# Fitting a nanobody to a DUF1653 domain

A surface built mostly of β-strands poses a mixed chemical problem: a binder must cover aromatic and aliphatic side chains while finding partners for charges and backbone groups that would otherwise face water. Here that surface belongs to a DUF1653 domain-containing protein from Alphaproteobacteria, and the binder is a nanobody (VHH).

Target sequence: MSAPVEEMARYRCTGDDGTPLVVVEYRYIFTTEGDAGVRQHPGAAWLSLLNGEPVRYVDADTFEVTSSGEMLRRA

Starting nanobody: QVQLVESGGGLVQPGGSLRLSCAASGFTFSDYEMNWYRQVPGQGLEWVTSINDIHYKQYADSVKGRFTVSRDNPKSTVSLQMNSLKPEDTGVYYCMAFNLFSPPLGHWGQGTQVTVSS

Co-folded model of the target and the binder:
């Protein structure tokens, strides 16, 4: 099953040296069509920096850039 | 050839419990976020929960406090403990694997049926 991806949120974060960075949350959007119209259901989230580098959750307020290991804290 | 095989589904009364399991092969399990989705009659495909490679967990609001996801990286398995089951939880539950280092496409299992009915 294939689904389009949409940006759902942006999180302002701070890197190790205090540099402001933005983490973007994307989700698959699953669509069901019927006589009553189209329904959409968001899927699991994934995260990236604005430049596309993948990011993962470490906890609710902390992220990690998976390519570099840099820790990011939500502002 | 990636393979995800779900098991543990069945018929249970409201208020009961089930534990689903998903056995994975054909990829480096520890690099993947594991997910559970369900196909609920009349509502389409619904995300249920995620657990990433370092055990950070997320849950849909409809299952928080009732469902617990876990993973065993050495055994390449992910499990879903479902407690306090409701008729609304009825559906086909799918395991889905998603690479944390190269997102957007995932691998899907074939599903296991969960039926909650008195």
């Amino acid at each position: 099953m294939s689904a389009p991806v949409e940006e759902m949120a942006r999180y302002r974060c701070t890197g190790d040296d205090g540099t402001p960075l933005v983490v973007v949350e994307y989700r698959y959007i699953f669509t069901t069509e019927g006589d009553a119209g189209v329904r959409q259901h968001p899927g699991a989230a994934w995260l990236s920096l604005l430049n596309g580098e993948p990011v993962r959750y470490v906890d609710a307020d902390t992220f990690e850039v998976t390519s570099s290991g840099e820790m990011l804290r939500r502002a | 050839q990636v393979q995800l095989v779900e098991s543990g589904g069945g018929l249970v009364q409201p208020g009961g419990s089930l534990r689903l399991s998903c056995a994975a092969s054909g990829f480096t399990f520890s690099d993947y976020e594991m997910n559970w989705y369900r196909q609920v009659p009349g509502q389409g495909l619904e995300w249920v929960t995620s657990i990433n490679d370092i055990h950070y967990k997320q849950y849909a609001d409809s299952v928080k406090g009732r469902f617990t996801v876990s993973r065993d990286n050495p055994k390449s398995t992910v499990s879903l403990q479902m407690n306090s089951l409701k008729p609304e939880d009825t559906g086909v539950y799918y395991c889905m694997a998603f690479n944390l280092f190269s997102p957007p496409l995932g691998h899907w299992g074939q599903g296991t049926q969960v039926t909650v009915s008195s």

All structures and outcomes here are computed predictions, and none has been checked by experiment. Numbering is sequential along each chain and follows no antibody scheme. Residues belong to the nanobody unless marked as the target's, and each round is built on and compared with the best design so far.

## Round 1

Q: Asn52 in CDR2 hydrogen-bonds to the backbone of target Tyr57. In CDR3, Pro104 rests against target Trp46, while Gly106 has no lasting contact. What does N52P/P104Q/G106S do?

A: Predicted binding is greatly reduced, and no reliable complex emerges. Proline cannot reproduce the hydrogen bonding of an asparagine side chain, which is one possible cause.

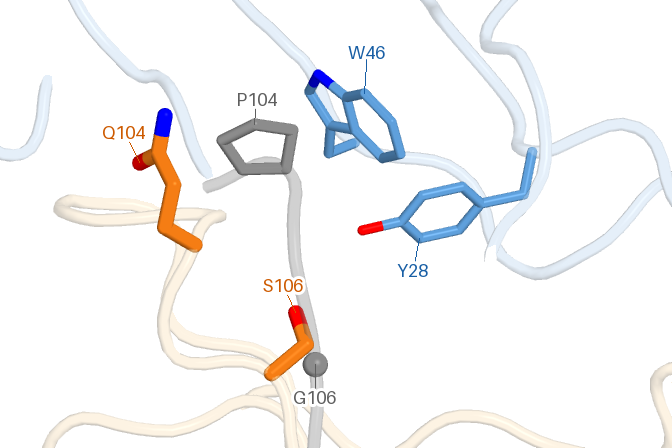
P104Q/G106S is overlaid on the earlier pose near target Tyr28 and Trp46, with old side chains gray, new ones orange and target residues blue. Here and below, any dashes link polar atoms that lie close in one sampled model; the text counts only contacts that most of the models share.

## Round 2

Q: Asp53 forms a salt bridge with target Arg56, Leu100 grazes target Pro54, Arg56 and Thr66, and Pro103 has no steady partner. How does D53H/L100V/P103I fare?

A: It is far inferior by the score, and its position on the target is uncertain. Losing the negative charge beside target Arg56 may contribute.

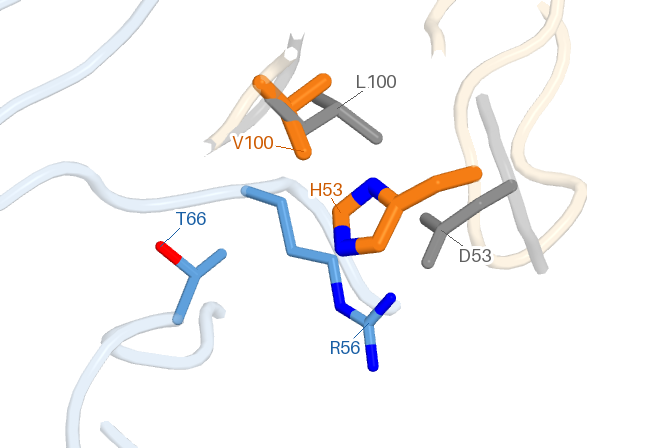
D53H/L100V is superimposed on the earlier pose beside target Arg56 and Thr66.

## Round 3

Q: Tyr56 in CDR2 lies against target Tyr57, Asp59 and Ala60, and Pro104 meets target Trp46. What follows from Y56H/P104S?

A: The pair is expected to hurt, and the nanobody cannot be placed with confidence. Both replacements are smaller and more polar, so they may cover the target's aromatic residues less well.

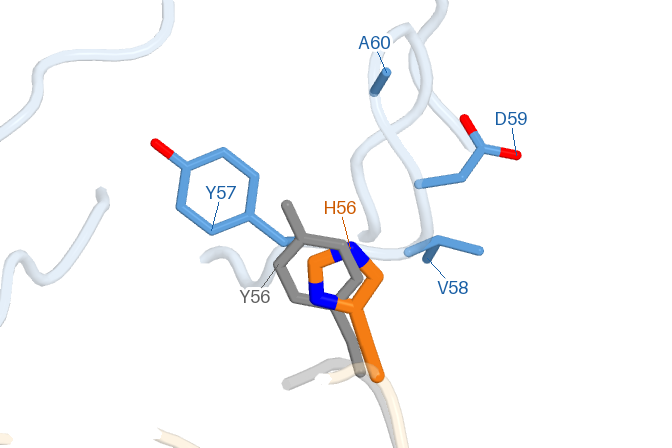
Y56H appears with target Tyr57, Val58, Asp59 and Ala60.

## Round 4

Q: In CDR3, Phe101 touches target Thr66, Pro104 touches target Trp46, and Gly106 lacks a stable contact. What is the effect of F101Y/P104R/G106P?

A: Predicted binding is improved, and all three substitutions are carried forward. Tyr101 sits against target Pro54 and hydrogen-bonds to target Thr66, Arg104 reaches target Val5, and Pro106 brushes target Tyr28. That target tyrosine also gains contact with Phe98 and a hydrogen bond with the Pro103 backbone, while Tyr56 leaves target Ala60. The added hydroxyl and a reshaped loop may both help, but their effects cannot be separated.

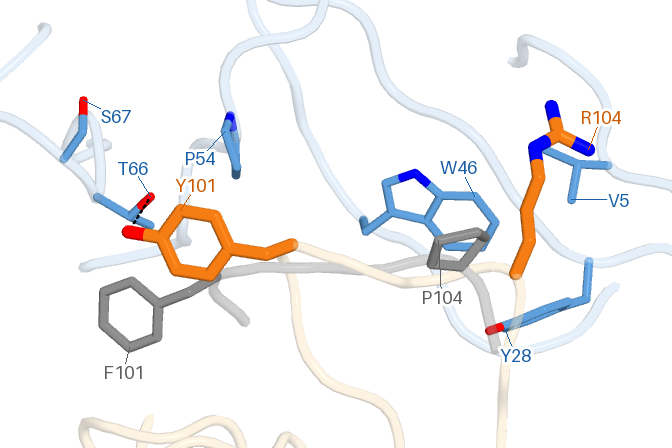
F101Y/P104R is shown among target Val5, Tyr28, Trp46, Pro54 and Thr66.

## Round 5

Q: Ser50 skims target Ala44, Phe98 nestles against target Tyr28 and Trp46, and Pro106 lightly meets target Tyr28. How does S50A/F98V/P106T compare?

A: It is inferior by the score. None of the new residues keeps a steady contact, and Met96, Tyr101 and Arg104 lose their packing, despite new contacts from Leu100 and Pro103. Valine is probably too short to replace the phenyl ring against the target's aromatics.

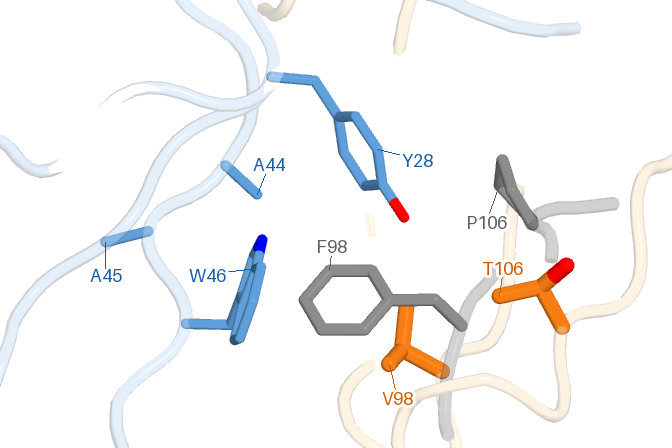
F98V/P106T is drawn with target Tyr28, Ala44, Ala45 and Trp46.

## Round 6

Q: Asp31 in CDR1 has no regular partner, Asp53 pairs with target Arg56, and Tyr101 engages target Pro54 and Thr66. What comes of D31N/D53P/Y101R?

A: The combination is predicted to be very damaging, leaving no dependable binding geometry. Removing an acid and adding a base may both be unfavorable around target Arg56.

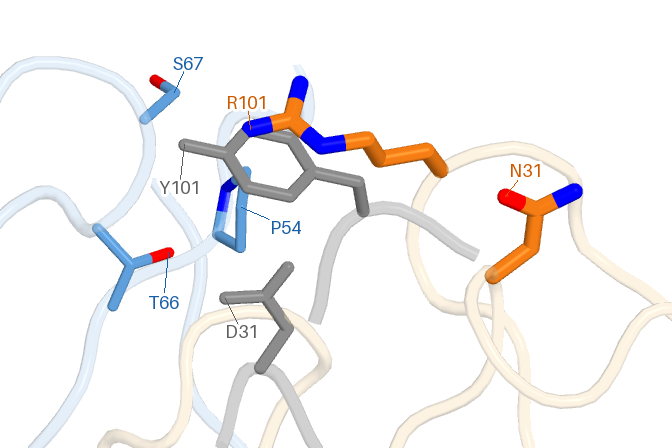
The view of D31N/Y101R includes target Pro54, Thr66 and Ser67.

## Round 7

Q: Asn52 bonds to the backbone of target Tyr57, Phe98 contacts target Tyr28 and Trp46, and Leu100 now leans on target Arg56. What does N52R/F98Y/L100Q bring?

A: Predicted binding is sharply reduced, with no trustworthy placement. A long, positive arginine may fit poorly where a short amide meets the target backbone, though added polarity in CDR3 could also matter.

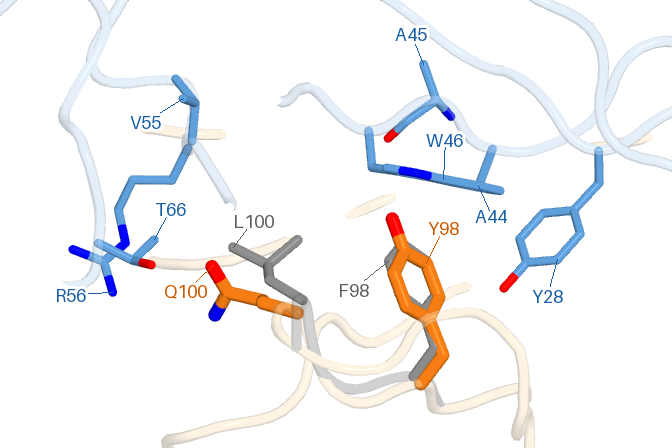
F98Y/L100Q is laid onto the earlier pose near target Tyr28, Trp46, Arg56 and Thr66.

## Round 8

Q: Pro103 now rests on target Trp46, and its backbone hydrogen-bonds to target Tyr28. Asn52 holds the backbone of target Tyr57. How does N52H/P103T perform?

A: It is expected to hurt badly, and the modelled complex is unreliable. Histidine may miss the hydrogen-bond geometry of asparagine, and threonine lacks the ring with which proline restrains a loop.

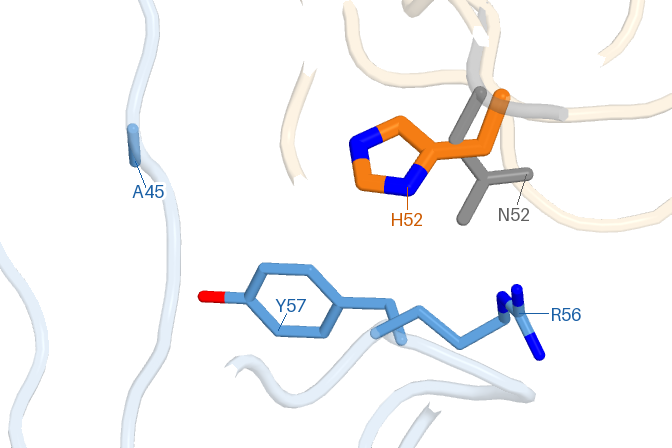
N52H is mapped onto the earlier pose with target Ala45, Arg56 and Tyr57.

## Round 9

Q: Ser50 just reaches target Ala44, Tyr56 covers target Tyr57 and Asp59, and Pro103 engages target Tyr28 and Trp46. What happens with S50D/Y56D/P103N?

A: By the score, the variant is far inferior, and it finds no convincing orientation. Asp56 would replace an aromatic contact with a negative charge near target Asp59, one plausible liability among several.

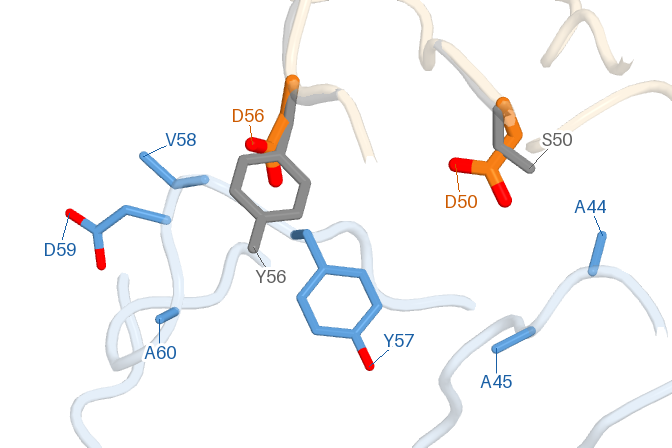
S50D/Y56D is overlaid on the earlier pose near target Ala44, Tyr57 and Asp59.

## Round 10

Q: Asn52 bonds to the main chain of target Tyr57, Ile54 sits against target Arg56 and Val58, and Leu100 also contacts target Arg56. What is predicted for N52I/I54H/L100V?

A: The set is predicted to be highly harmful, and its contacts cannot be assigned reliably. A likely factor is mismatched chemistry: a hydrogen-bonding position becomes nonpolar, while a nonpolar one becomes polar.

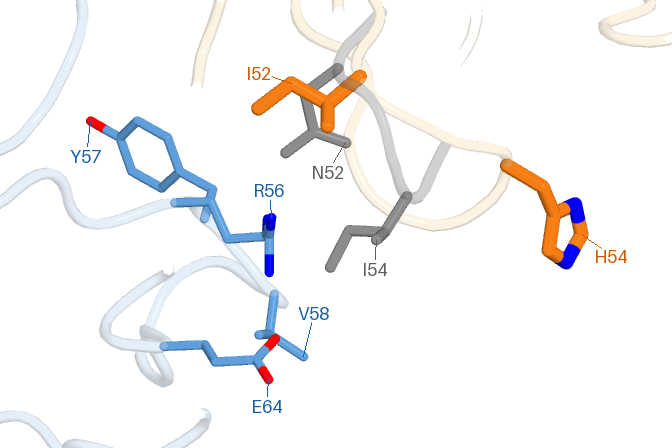
N52I/I54H is set on the earlier pose beside target Arg56, Tyr57, Val58 and Glu64.

## Round 11

Q: Tyr56 lies along target Tyr57 and Asp59, and Leu100 adjoins target Arg56. What does Y56G/L100H change?

A: Predicted binding is reduced. Gly56 only grazes target Tyr57 and Val58, His100 makes faint contact with target Pro54, Val55 and Arg56, and Ile54 trades target Val58 for target Glu64. Looser packing at both substituted positions probably explains the decline.

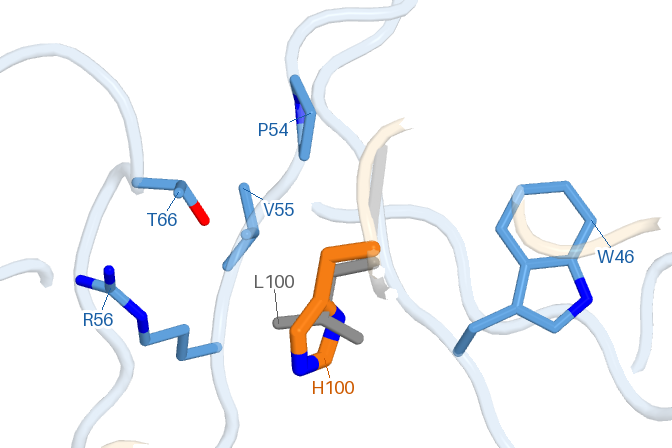
L100H is pictured with target Trp46, Pro54, Val55, Arg56 and Thr66.

## Round 12

Q: Ser50 sits at the edge of target Ala44, and Asn52 hydrogen-bonds to the backbone of target Tyr57. Where does S50F/N52W leave the design?

A: It ends up far inferior by the score, without a credible bound arrangement. The large rings may crowd a region where short side chains let CDR2 approach the target strands.

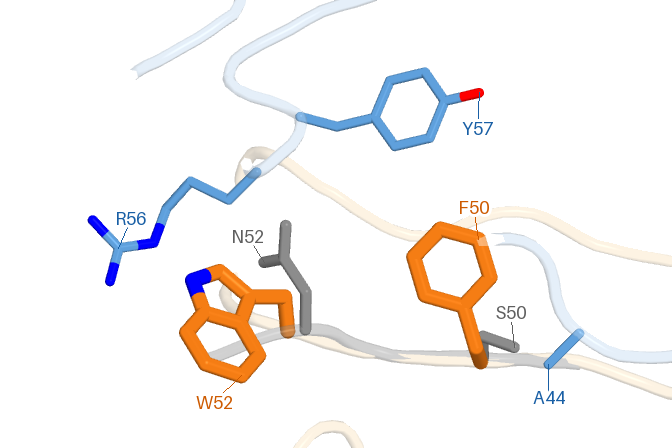
S50F/N52W is superimposed on the earlier pose with target Ala44, Arg56 and Tyr57.

## Round 13

Q: Ser50 and Pro106 lightly touch target Ala44 and Tyr28, respectively, while Tyr101 contacts target Pro54 and Thr66. How does S50D/Y101W/P106N turn out?

A: These substitutions are predicted to be severely damaging, and the binding mode is unresolved. Possible causes include a partly buried charge at position 50, an oversized ring at 101 and a looser backbone at 106.

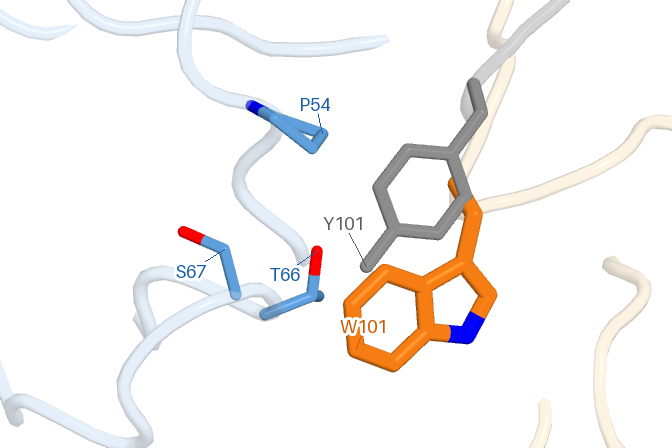
Y101W is shown beside target Pro54, Thr66 and Ser67.

## Round 14

Q: Leu100 presses against target Arg56, and Arg104 against target Val5. What results from L100V/R104H?

A: The change is expected to hurt. Val100 merely skims target Pro54, Arg56 and Thr66, and His104 brushes target Tyr28. Tyr101 gains a hydrogen bond to target Arg56 but leaves target Pro54, and Met96 loses target Tyr28. The shorter side chains seem to give up more packing than the new bond repays.

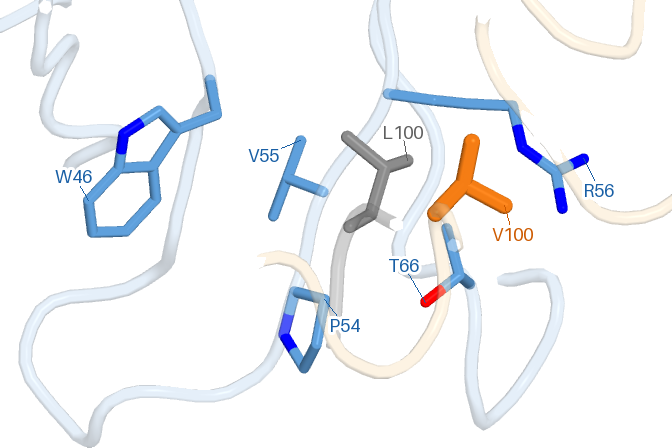
L100V appears among target Trp46, Pro54, Val55, Arg56 and Thr66.

## Round 15

Q: Glu33 in CDR1 grazes target Ala45, and Gln58 in CDR2 grazes target Tyr57. What does E33Q/Q58E do?

A: Predicted binding is greatly improved, and both substitutions are carried forward. Gln33 hydrogen-bonds to the backbone of target Ala45, and Glu58 forms a salt bridge with target Arg27. Net charge stays the same, so placement probably explains the gain: an amide can donate a hydrogen bond where a carboxylate cannot, and the acid now faces a positive partner. Neither substitution is tested alone.

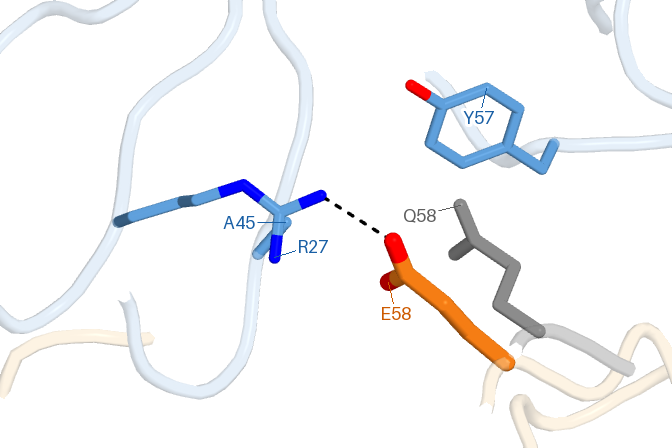
Q58E is drawn with target Arg27, Ala45 and Tyr57.

## Round 16

Q: Ile54 contacts target Arg56 and Val58, while Pro103 meets target Trp46 and bonds through its backbone to target Tyr28. How does I54L/P103A fare?

A: It is predicted to be very harmful. Leu54 keeps the same partners, but Ala103 holds none. Tyr101 loses target Pro54 and Thr66, and Arg104 loses target Val5, although hydrogen bonds appear elsewhere. This pattern suggests, without proving, that Pro103 organizes CDR3.

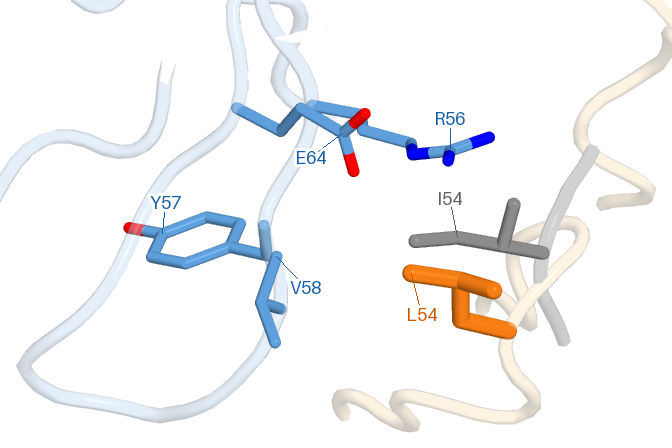
I54L is seen near target Arg56, Tyr57, Val58 and Glu64.

## Round 17

Q: Asp53 makes a salt bridge to target Arg56, and Tyr101 touches target Pro54 and hydrogen-bonds to target Thr66. What follows from D53W/Y101F?

A: Predicted binding is much reduced, and no well-defined complex results. The starting design forms a modelled interface with Phe101, so the lost salt bridge is the stronger suspect, though the missing hydroxyl may add to it.

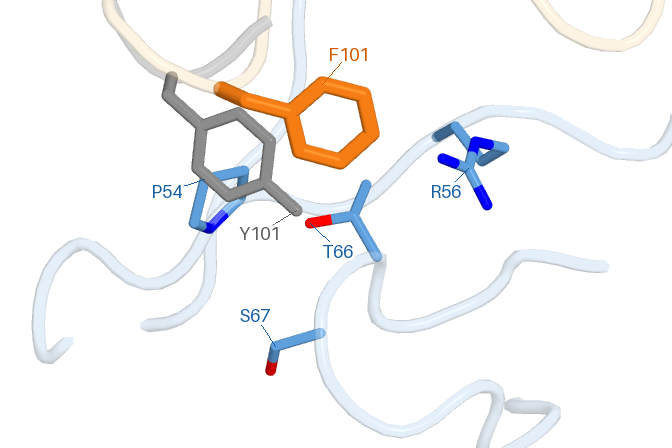
Y101F is laid onto the earlier pose near target Pro54, Arg56, Thr66 and Ser67.

## Round 18

Q: Tyr56 contacts target Tyr57 and Asp59, Phe98 contacts target Tyr28 and Trp46, and Tyr101 contacts target Pro54 and Thr66. What is the effect of Y56V/F98E/Y101R?

A: The variant is far inferior by the score and cannot be positioned reliably. Stripping aromatic rings from both loops probably removes much of their packing, and glutamate would be costly to bury against the target's rings.

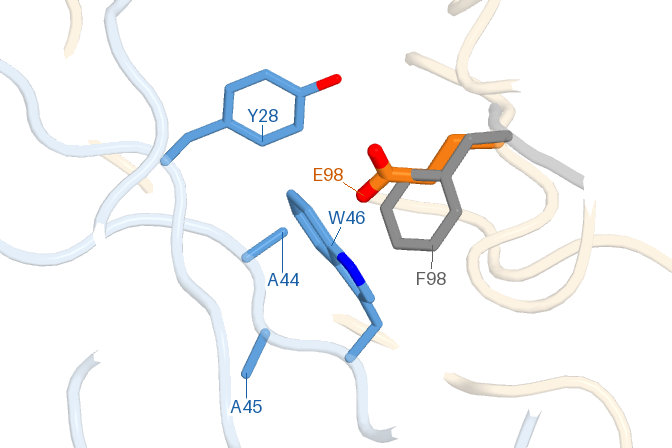
F98E is overlaid on the earlier pose with target Tyr28, Ala44, Ala45 and Trp46.

## What this target wants from a binder

The best design overall comes from round 15 and carries E33Q/Q58E/F101Y/P104R/G106P. It is far superior to the start by the score, and its interface is predicted with confidence.

Final nanobody: QVQLVESGGGLVQPGGSLRLSCAASGFTFSDYQMNWYRQVPGQGLEWVTSINDIHYKEYADSVKGRFTVSRDNPKSTVSLQMNSLKPEDTGVYYCMAFNLYSPRLPHWGQGTQVTVSS

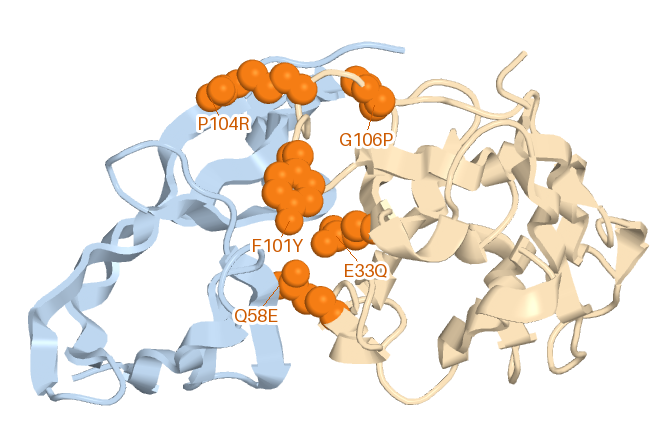
The whole final complex shows the target in pale blue and the binder in pale orange, with side chains that differ from the start as orange spheres.

The predictions favor acids facing the target's arginines: Asp53 with target Arg56, and Glu58 with target Arg27. They favor neutral amides against strand backbone, with Gln33 at target Ala45 and Asn52 at target Tyr57.

For packing, they favor aliphatic Ile54 and Leu100 near target Arg56, aromatic Tyr56 along target Tyr57, and Phe98 against target Tyr28 and Trp46. Tyr101 combines a ring with hydrogen bonding, the long Arg104 reaches target Val5 and Trp46, and Pro103 and Pro106 probably shape CDR3 around target Tyr28. Framework residues Tyr37, Leu45, Trp47 and Trp108 cover target Met1, Phe30, Gly43 and Ala44, although no round tests them.

The predictions argue against replacing Asn52, Asp53 or Pro103, putting bulk or charge at position 50, and shrinking or charging the rings at 56, 98 and 101. Because every round combines substitutions, these preferences are inferences from recurring patterns.